**Interface substitutions in a helical minibinder against a bacterial methylated-DNA–protein-cysteine methyltransferase**

The most distinctive residue of this site is one of the smallest: an alanine on a target helix that meets more of the starting binder's side chains than any other target residue. The target is the bacterial methylated-DNA–protein-cysteine methyltransferase, and the binder is an 89-residue minibinder. All structures and outcomes below are computed by a structure prediction model, not measured, and may not reflect real binding.

Target sequence: MNSDWLAICATVEAIPRGRVASYGQVAELAGLPGRARLVGRVLSHLPPGSEVPWQRVVNARGEISLPDDAGARQRRLLEREGVSFSASGKIDMRRFGVLA
Starting binder sequence: MARRARRRIYAREDSEAVVEMAEERSANLARLVARGGGNPDRLEYMAAIAEILLAAVSALEDSERVRRLERDIRRLLRRLRRLARRRRR

In silico complex, binder last:
Amino acid sequence: MNSDWLAICATVEAIPRGRVASYGQVAELAGLPGRARLVGRVLSHLPPGSEVPWQRVVNARGEISLPDDAGARQRRLLEREGVSFSASGKIDMRRFGVLA
Amino acid sequence: MARRARRRIYAREDSEAVVEMAEERSANLARLVARGGGNPDRLEYMAAIAEILLAAVSALEDSERVRRLERDIRRLLRRLRRLARRRRR
């Protein structure tokens, strides 16, 4: 387990329930500016049963980038937390973004 | 299993990595605060990160480095919370 992985997990864990952050914002606060793809990779390799709230990370446009069943699951988790999606499938980042 | 998984993330052989991560991340947060005020939501999020860093460091074996880091993170956390309350008014 390396320092970058730990930093990304801690940054994501801190996103409050009902709020979201973009991959780039997570990378910046983890001290890894420009490493948004690394954030995505870390979150996709979390062990089963991880309590890291990966569902709270979306792209900069407020969209779920995961395909198919994973994307649908992410949306359901966020909706249970009170996050709403527009007709076009976007989250209002002014309302729900933790760094708005 | 979830509580055991959290404690296992900071297993003994990983303690140096946790200390280095916490030192670097708390310093990064301090720099972000010093460069300008954020809105209260941003400051509260930074405080939540600092709380997680403190919890991780507090689970490590006691040492001078760990104790100093804990003090630094607690000081940062107090500053973040104070600024967030002021900006929310």

The alanine is target Ala14. In the starting model, binder Tyr45, Ala48, Ile49 and Ile52, all on the binder's second helix, pack against it. Tyr45 also reaches target Ile15, Leu29, Val98 and Leu99 and hydrogen-bonds to the backbone of target Thr11. On the binder's first helix, Met21 packs on target Leu6 and Ala7, while Arg25 packs on target Ala7 and Ala30. The surface is mostly apolar, with acidic residues such as target Asp4, Glu13 and Glu28 around it. Each variant below is compared with the current lead, which at first is the starting binder.

1. Given p.Asn28Lys, the variant is expected to fall far short of the current lead in binding the target. Asn28, on the binder's first helix, lightly touches target Glu28, Leu29 and Gly31. The model gives no reliable placement for Lys28, so the new contacts cannot explain the loss. One inference is that a longer, charged side chain fits poorly where a small amide sat. The lead is unchanged.

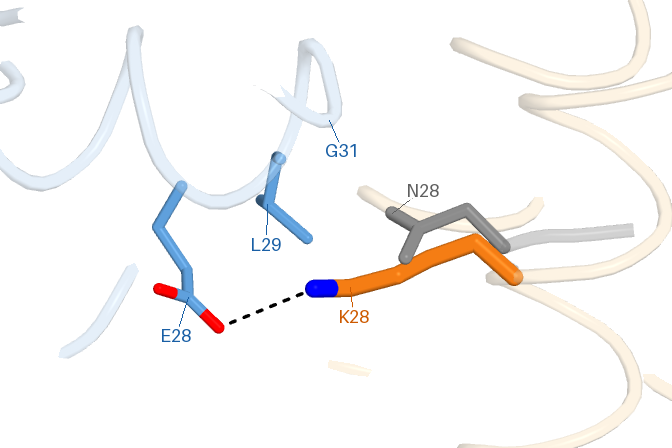
Close-up of p.Asn28Lys with target Glu28, Leu29 and Gly31; the old side chain is gray, the new one orange and the target's residues blue. Here and below, any dashes link polar atoms that lie close in one sampled model; only those that persist from model to model count as bonds in the text.

2. The substitution p.Leu32His is probably looser than the current lead, by a plain margin in the prediction. Leu32, on the first helix, makes only a slight contact with target Leu29. His32 has no dependable modelled position. A more polar ring is probably a weaker partner for the apolar Leu29 than leucine is. The starting binder remains the lead.

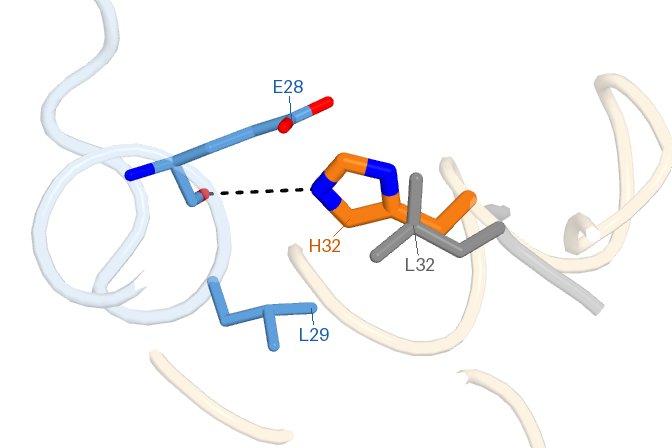
Close-up of p.Leu32His with target Glu28 and Leu29.

3. Introducing p.Ile49Gly into the binder is predicted to decrease its affinity for the target greatly. Ile49, on the second helix, packs on target Thr11, Ala14 and Leu29. Glycine has no side chain with which to replace those contacts, which probably accounts for much of the loss, although the variant's own pose is uncertain. The lead stays as it is.

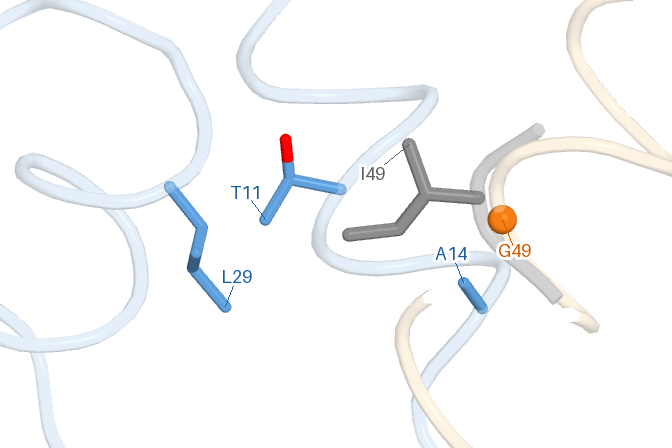
Close-up of p.Ile49Gly, laid onto the earlier design's pose, with target Thr11, Ala14 and Leu29.

4. On the matter of p.Ala48Gln + p.Ile49Phe, predicted binding suffers plainly. Ala48 packs on target Ala14, and its neighbour Ile49 covers target Thr11, Ala14 and Leu29. Neither new side chain is placed with confidence. Both are larger than the ones they replace, so crowding against the helix is a plausible cause, but the pair does not show which substitution matters more. The lead is retained.

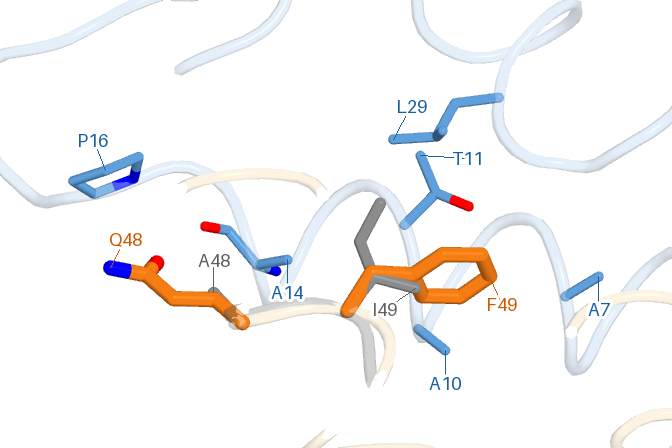
Close-up of p.Ala48Gln + p.Ile49Phe with target Ala7, Ala10, Thr11, Ala14, Pro16 and Leu29.

5. For the binder in complex with the target, the p.Arg6Gln + p.Tyr45Arg variant is predicted to be a strongly affinity-reducing change. Arg6, in the binder's N-terminal loop, lightly touches target Glu13 and Glu51, whereas Tyr45 packs broadly and hydrogen-bonds to the backbone of target Thr11. The new contacts are unresolved. A charged Arg45 probably suits the apolar surroundings badly, though the loss of Arg6 may contribute. The lead does not change.

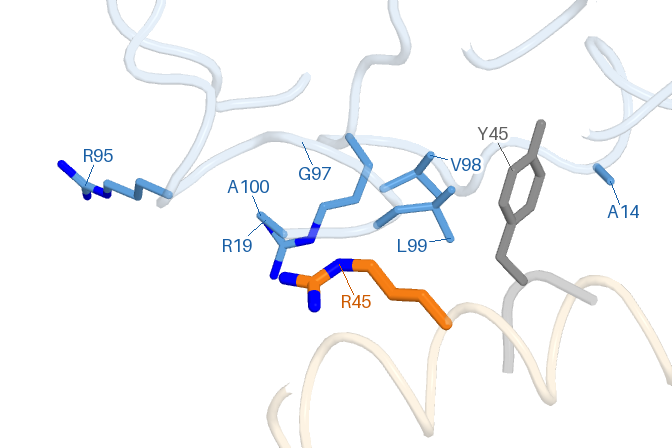
Close-up of p.Tyr45Arg with target Ala14, Arg19, Arg95, Gly97, Val98, Leu99 and Ala100.

6. Given p.Val18Leu + p.Tyr45Asp, the variant is expected to fall well short of the current lead in binding the target. Val18, on the first helix, only grazes target Leu6; Tyr45 holds the wide contact described above. Neither replacement has a trustworthy pose. Aspartate is short and charged, so it probably cannot stand in for tyrosine's apolar contact, although the two substitutions are not separated. The starting binder is still the lead.

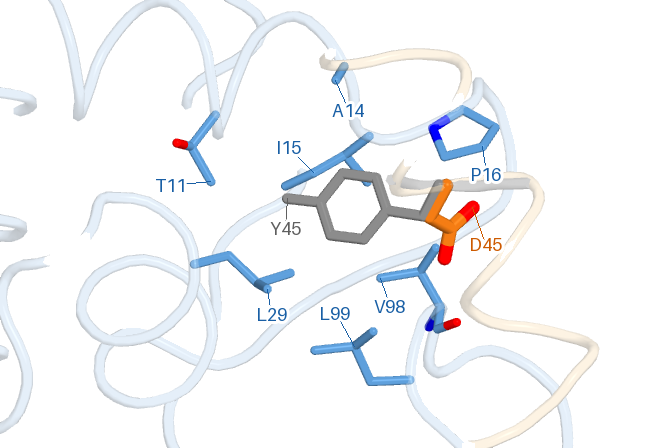
Close-up of p.Tyr45Asp, laid onto the earlier design's pose, with target Thr11, Ala14, Ile15, Pro16, Leu29, Val98 and Leu99.

7. The substitution p.Asp14Asn is probably tighter than the current lead, by a plain margin in the prediction. Asp14, in the loop before the first helix, has no lasting contact with the target; Asn14 lightly touches target Met1. Elsewhere, binder Arg6 now forms a salt bridge with target Glu13, while binder Glu24 comes near the like-charged target Asp4. The new salt bridge may help, but the local contact is slight and leaves the gain only partly explained. This variant becomes the current lead.

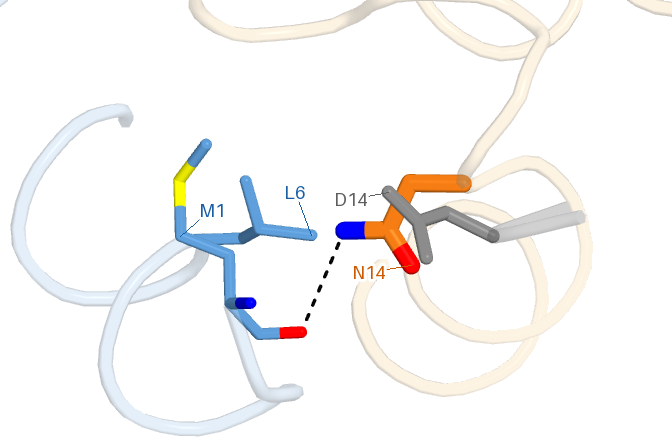
Close-up of p.Asp14Asn with target Met1 and Leu6.

8. Introducing p.Leu32Phe + p.Asn39Leu into the binder is predicted to decrease its affinity for the target greatly. Leu32 lightly touches target Leu29, and Asn39, in the loop between the helices, lightly touches target Ala100. The model settles on no clear position for either new side chain. Phe32 may be too bulky for its place, but Leu39 could equally be responsible. The p.Asp14Asn binder remains the lead.

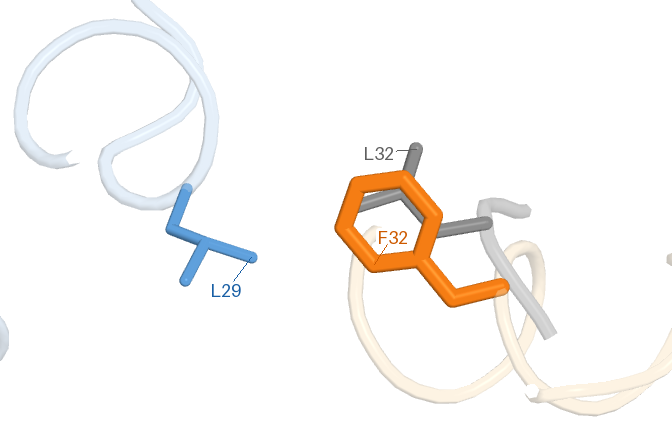
Close-up of p.Leu32Phe with target Leu29.

9. On the matter of p.Arg25Ser + p.Ile52Val, predicted binding improves by a large margin. Arg25 packs on target Ala7 and Ala30 and hydrogen-bonds to the backbone of Ala30; Ser25 keeps only a faint touch on both. Val52, on the second helix, packs on target Ala10, Glu13 and Ala14 just as Ile52 does. The listed contacts therefore do not explain the gain, nor can it be assigned to one substitution. Both are carried forward in the new lead.

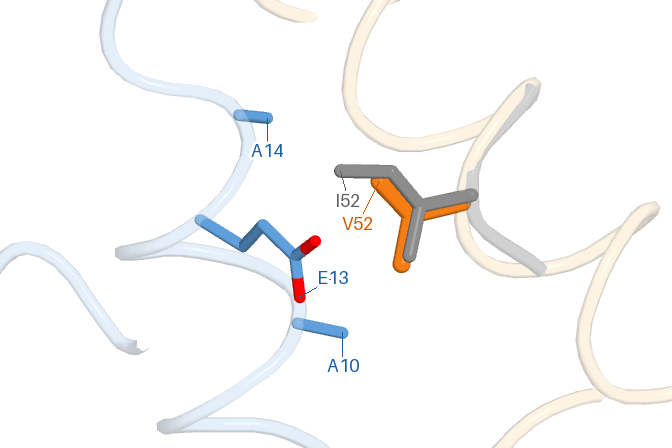
Close-up of p.Ile52Val with target Ala10, Glu13 and Ala14.

10. For the binder in complex with the target, the p.Glu13His + p.Leu32Met variant is predicted to be an affinity-neutral change. Glu13, a loop residue without a steady target contact, gives way to a histidine that packs on target Met1 and Leu6. Met32 packs on target Glu28 and Leu29, where Leu32 made lighter contact. Binder Met46, however, loses its packing on target Leu29, which may offset these gains. The lead is kept.

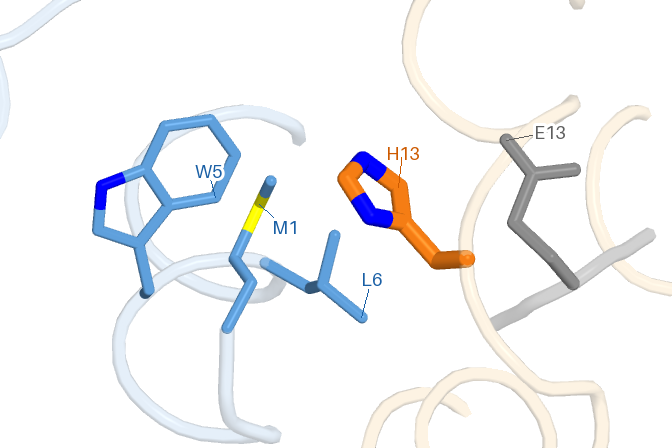
Close-up of p.Glu13His, with the old binder laid onto the new pose, and target Met1, Trp5 and Leu6.

11. Given p.Glu13His + p.Ala55Asp, the variant is expected to equal the current lead in binding the target. His13 again packs on target Met1 and Leu6, and Met46 again loses target Leu29. Position 55, on the second helix, has no steady target contact with either residue. The exchange of one apolar contact for another may explain the even result. The lead is unaltered.

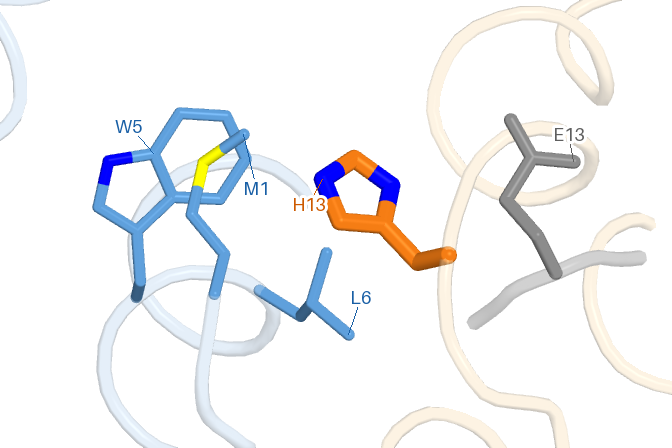
Close-up of p.Glu13His, with the old binder laid onto the new pose, and target Met1, Trp5 and Leu6.

12. The substitution p.Ile9Phe is probably indistinguishable from the current lead. Ile9, in the N-terminal loop, only brushes target Val52 in the lead's model, and Phe9 has no steady contact at all. With so little contact to lose, a neutral prediction is unsurprising. The lead stands.

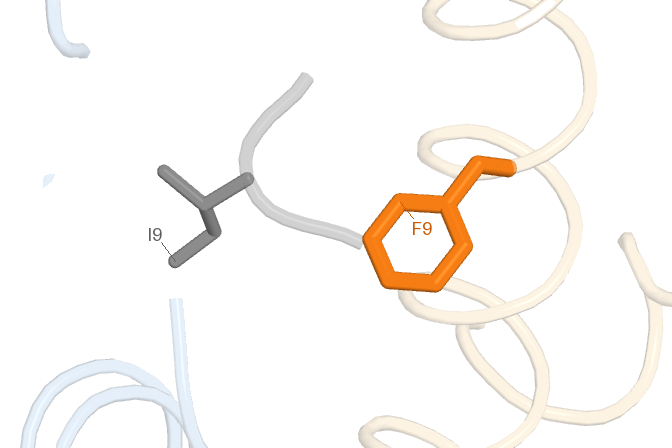
Close-up of p.Ile9Phe, with the old binder laid onto the new pose; no target residue is close enough to be drawn.

13. Introducing p.Tyr45Met + p.Ile49Leu into the binder is predicted to leave its affinity for the target unchanged. Met45 packs on target Thr11, Ala14, Ile15, Leu29, Val98 and Leu99, but lacks tyrosine's hydrogen bond to the Thr11 backbone. Leu49 packs on target Ala10 and Leu29. Binder Arg42 loses its salt bridge with target Glu28, and Met46 its packing on Leu29. Methionine's long, apolar side chain probably preserves enough of the contact. The lead is not replaced.

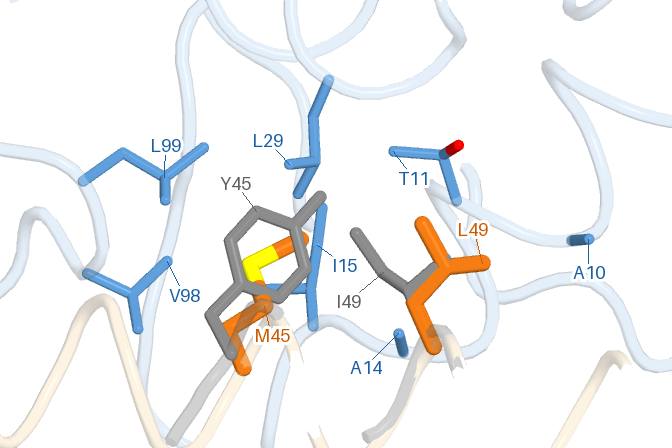
Close-up of p.Tyr45Met + p.Ile49Leu with target Ala10, Thr11, Ala14, Ile15, Leu29, Val98 and Leu99.

14. On the matter of p.Met21Leu + p.Glu24Pro, predicted binding suffers severely. Met21 packs on target Ser3, Leu6 and Ala7; Leu21 keeps the first two but not Ala7. Pro24 removes Glu24's unfavourable proximity to target Asp4, yet makes no steady contact itself. Proline commonly disturbs helices, a likely cause here, though the pair leaves the share of each substitution open. The lead is retained.

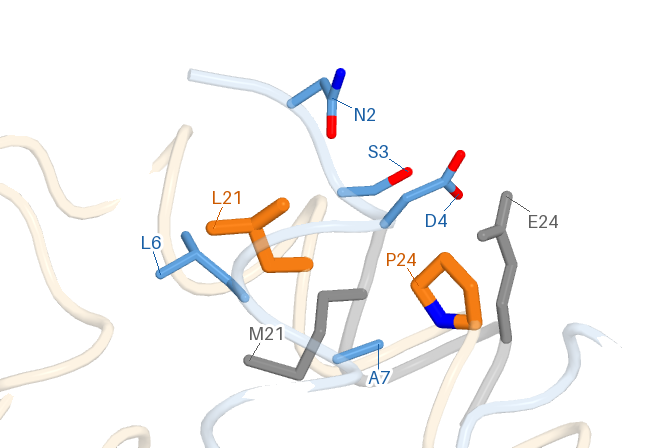
Close-up of p.Met21Leu + p.Glu24Pro with target Asn2, Ser3, Asp4, Leu6 and Ala7.

15. For the binder in complex with the target, the p.Arg6Ala + p.Leu53Ser variant is predicted to be an affinity-neutral change. Ala6 gives up the salt bridge with target Glu13, and Ser53, on the second helix, gives up a light touch on target Ala10. Binder Arg8 gains a salt bridge with target Glu51, which may compensate. The lead remains in place.

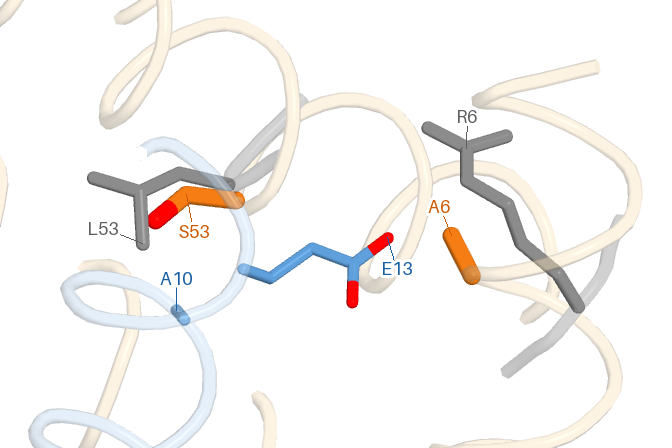
Close-up of p.Arg6Ala + p.Leu53Ser with target Ala10 and Glu13.

16. Given p.Arg42Lys, the variant is expected to equal the current lead in binding the target. Arg42, on the second helix, packs on target Leu99 and forms a salt bridge with target Glu28. Lys42 keeps the packing but not the salt bridge, which suggests that this charge pair adds little. The lead does not change.

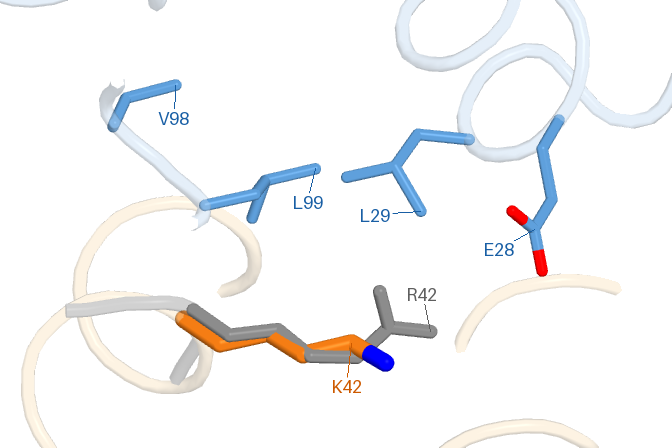
Close-up of p.Arg42Lys with target Glu28, Leu29, Val98 and Leu99.

17. The substitution p.Leu32Met is probably indistinguishable from the current lead. Met32 packs on target Glu28 and Leu29 more firmly than Leu32 does, yet the prediction shows no benefit. Both side chains are apolar and similar in size, which may be why they are interchangeable. The lead is kept.

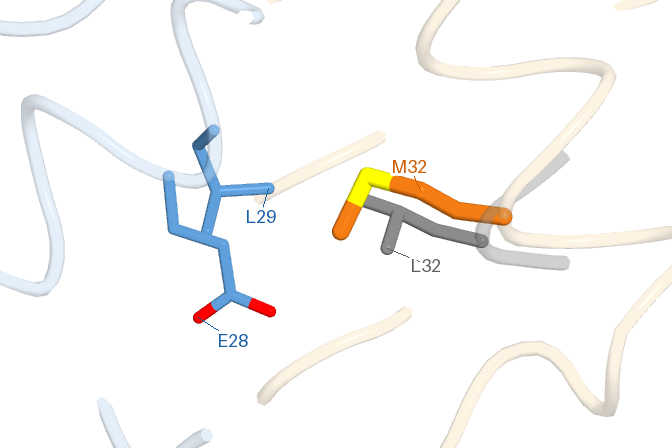
Close-up of p.Leu32Met with target Glu28 and Leu29.

18. Introducing p.Tyr45Ile into the binder is predicted to decrease its affinity for the target greatly. Ile45 packs only on target Pro16 and Val98, losing most of tyrosine's contacts and its hydrogen bond to the Thr11 backbone; Met46 also loses target Leu29. Isoleucine is apolar but shorter, so reach probably matters as well as polarity. The lead is unchanged.

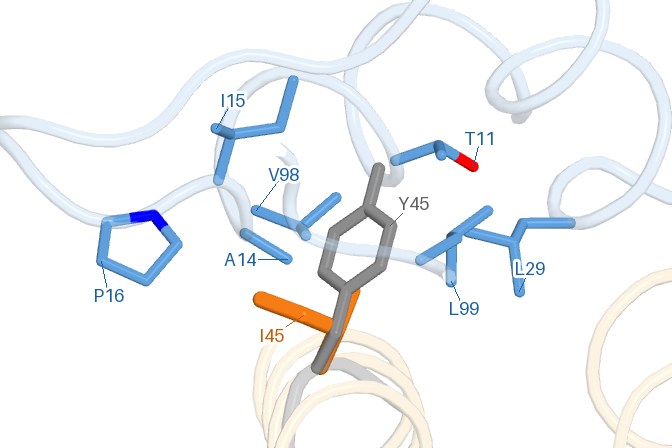
Close-up of p.Tyr45Ile with target Thr11, Ala14, Ile15, Pro16, Leu29, Val98 and Leu99.

The overall best design is the starting binder with p.Asp14Asn + p.Arg25Ser + p.Ile52Val, and it is predicted to bind far better than the starting binder.

Final binder sequence: MARRARRRIYARENSEAVVEMAEESSANLARLVARGGGNPDRLEYMAAIAEVLLAAVSALEDSERVRRLERDIRRLLRRLRRLARRRRR

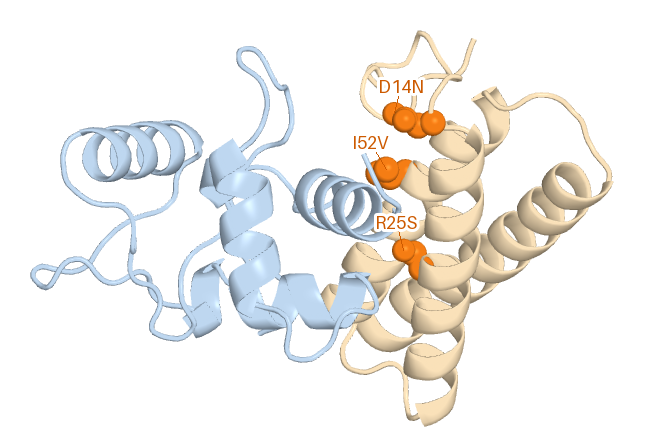
The whole final complex, with the target pale blue, the binder pale orange and the side chains that differ from the start shown as orange spheres.

What this target wants from a binder, as far as the predictions show, is a close apolar fit against its alanine-rich helix and the neighbouring Leu29, Val98 and Leu99. Binder position 45 carries much of that fit. The predictions favor a long, largely apolar side chain there: tyrosine serves well, and methionine holds level when paired with Leu49. Isoleucine alone is predicted to be much weaker, as are the variants containing arginine or aspartate.

Position 49 favors a mid-sized aliphatic residue. Glycine is strongly disfavored, and phenylalanine does poorly alongside Gln48. Ala48 and Val52 complete the packing on target Ala14, with small or modest side chains in both places. At position 32, leucine and methionine are equivalent, histidine is disfavored, and phenylalanine is doubtful because it is tried only with Leu39. Asn28 is best kept: in the final model it hydrogen-bonds to the backbone of target Glu28 and Leu29, and lysine there is predicted to be costly. Met21 packs well, and proline at position 24 is best avoided, though those two changes are never separated.

Charge at the rim looks more forgiving. Basic residues near target Glu13 and Glu28 are reasonable, but losing an individual salt bridge at Arg6 or Arg42 goes with no predicted penalty in the later variants. In the loop, the predictions favor asparagine over aspartate at position 14. Ser25 and Val52 are best kept together, since the gain they share is large but its source is unresolved.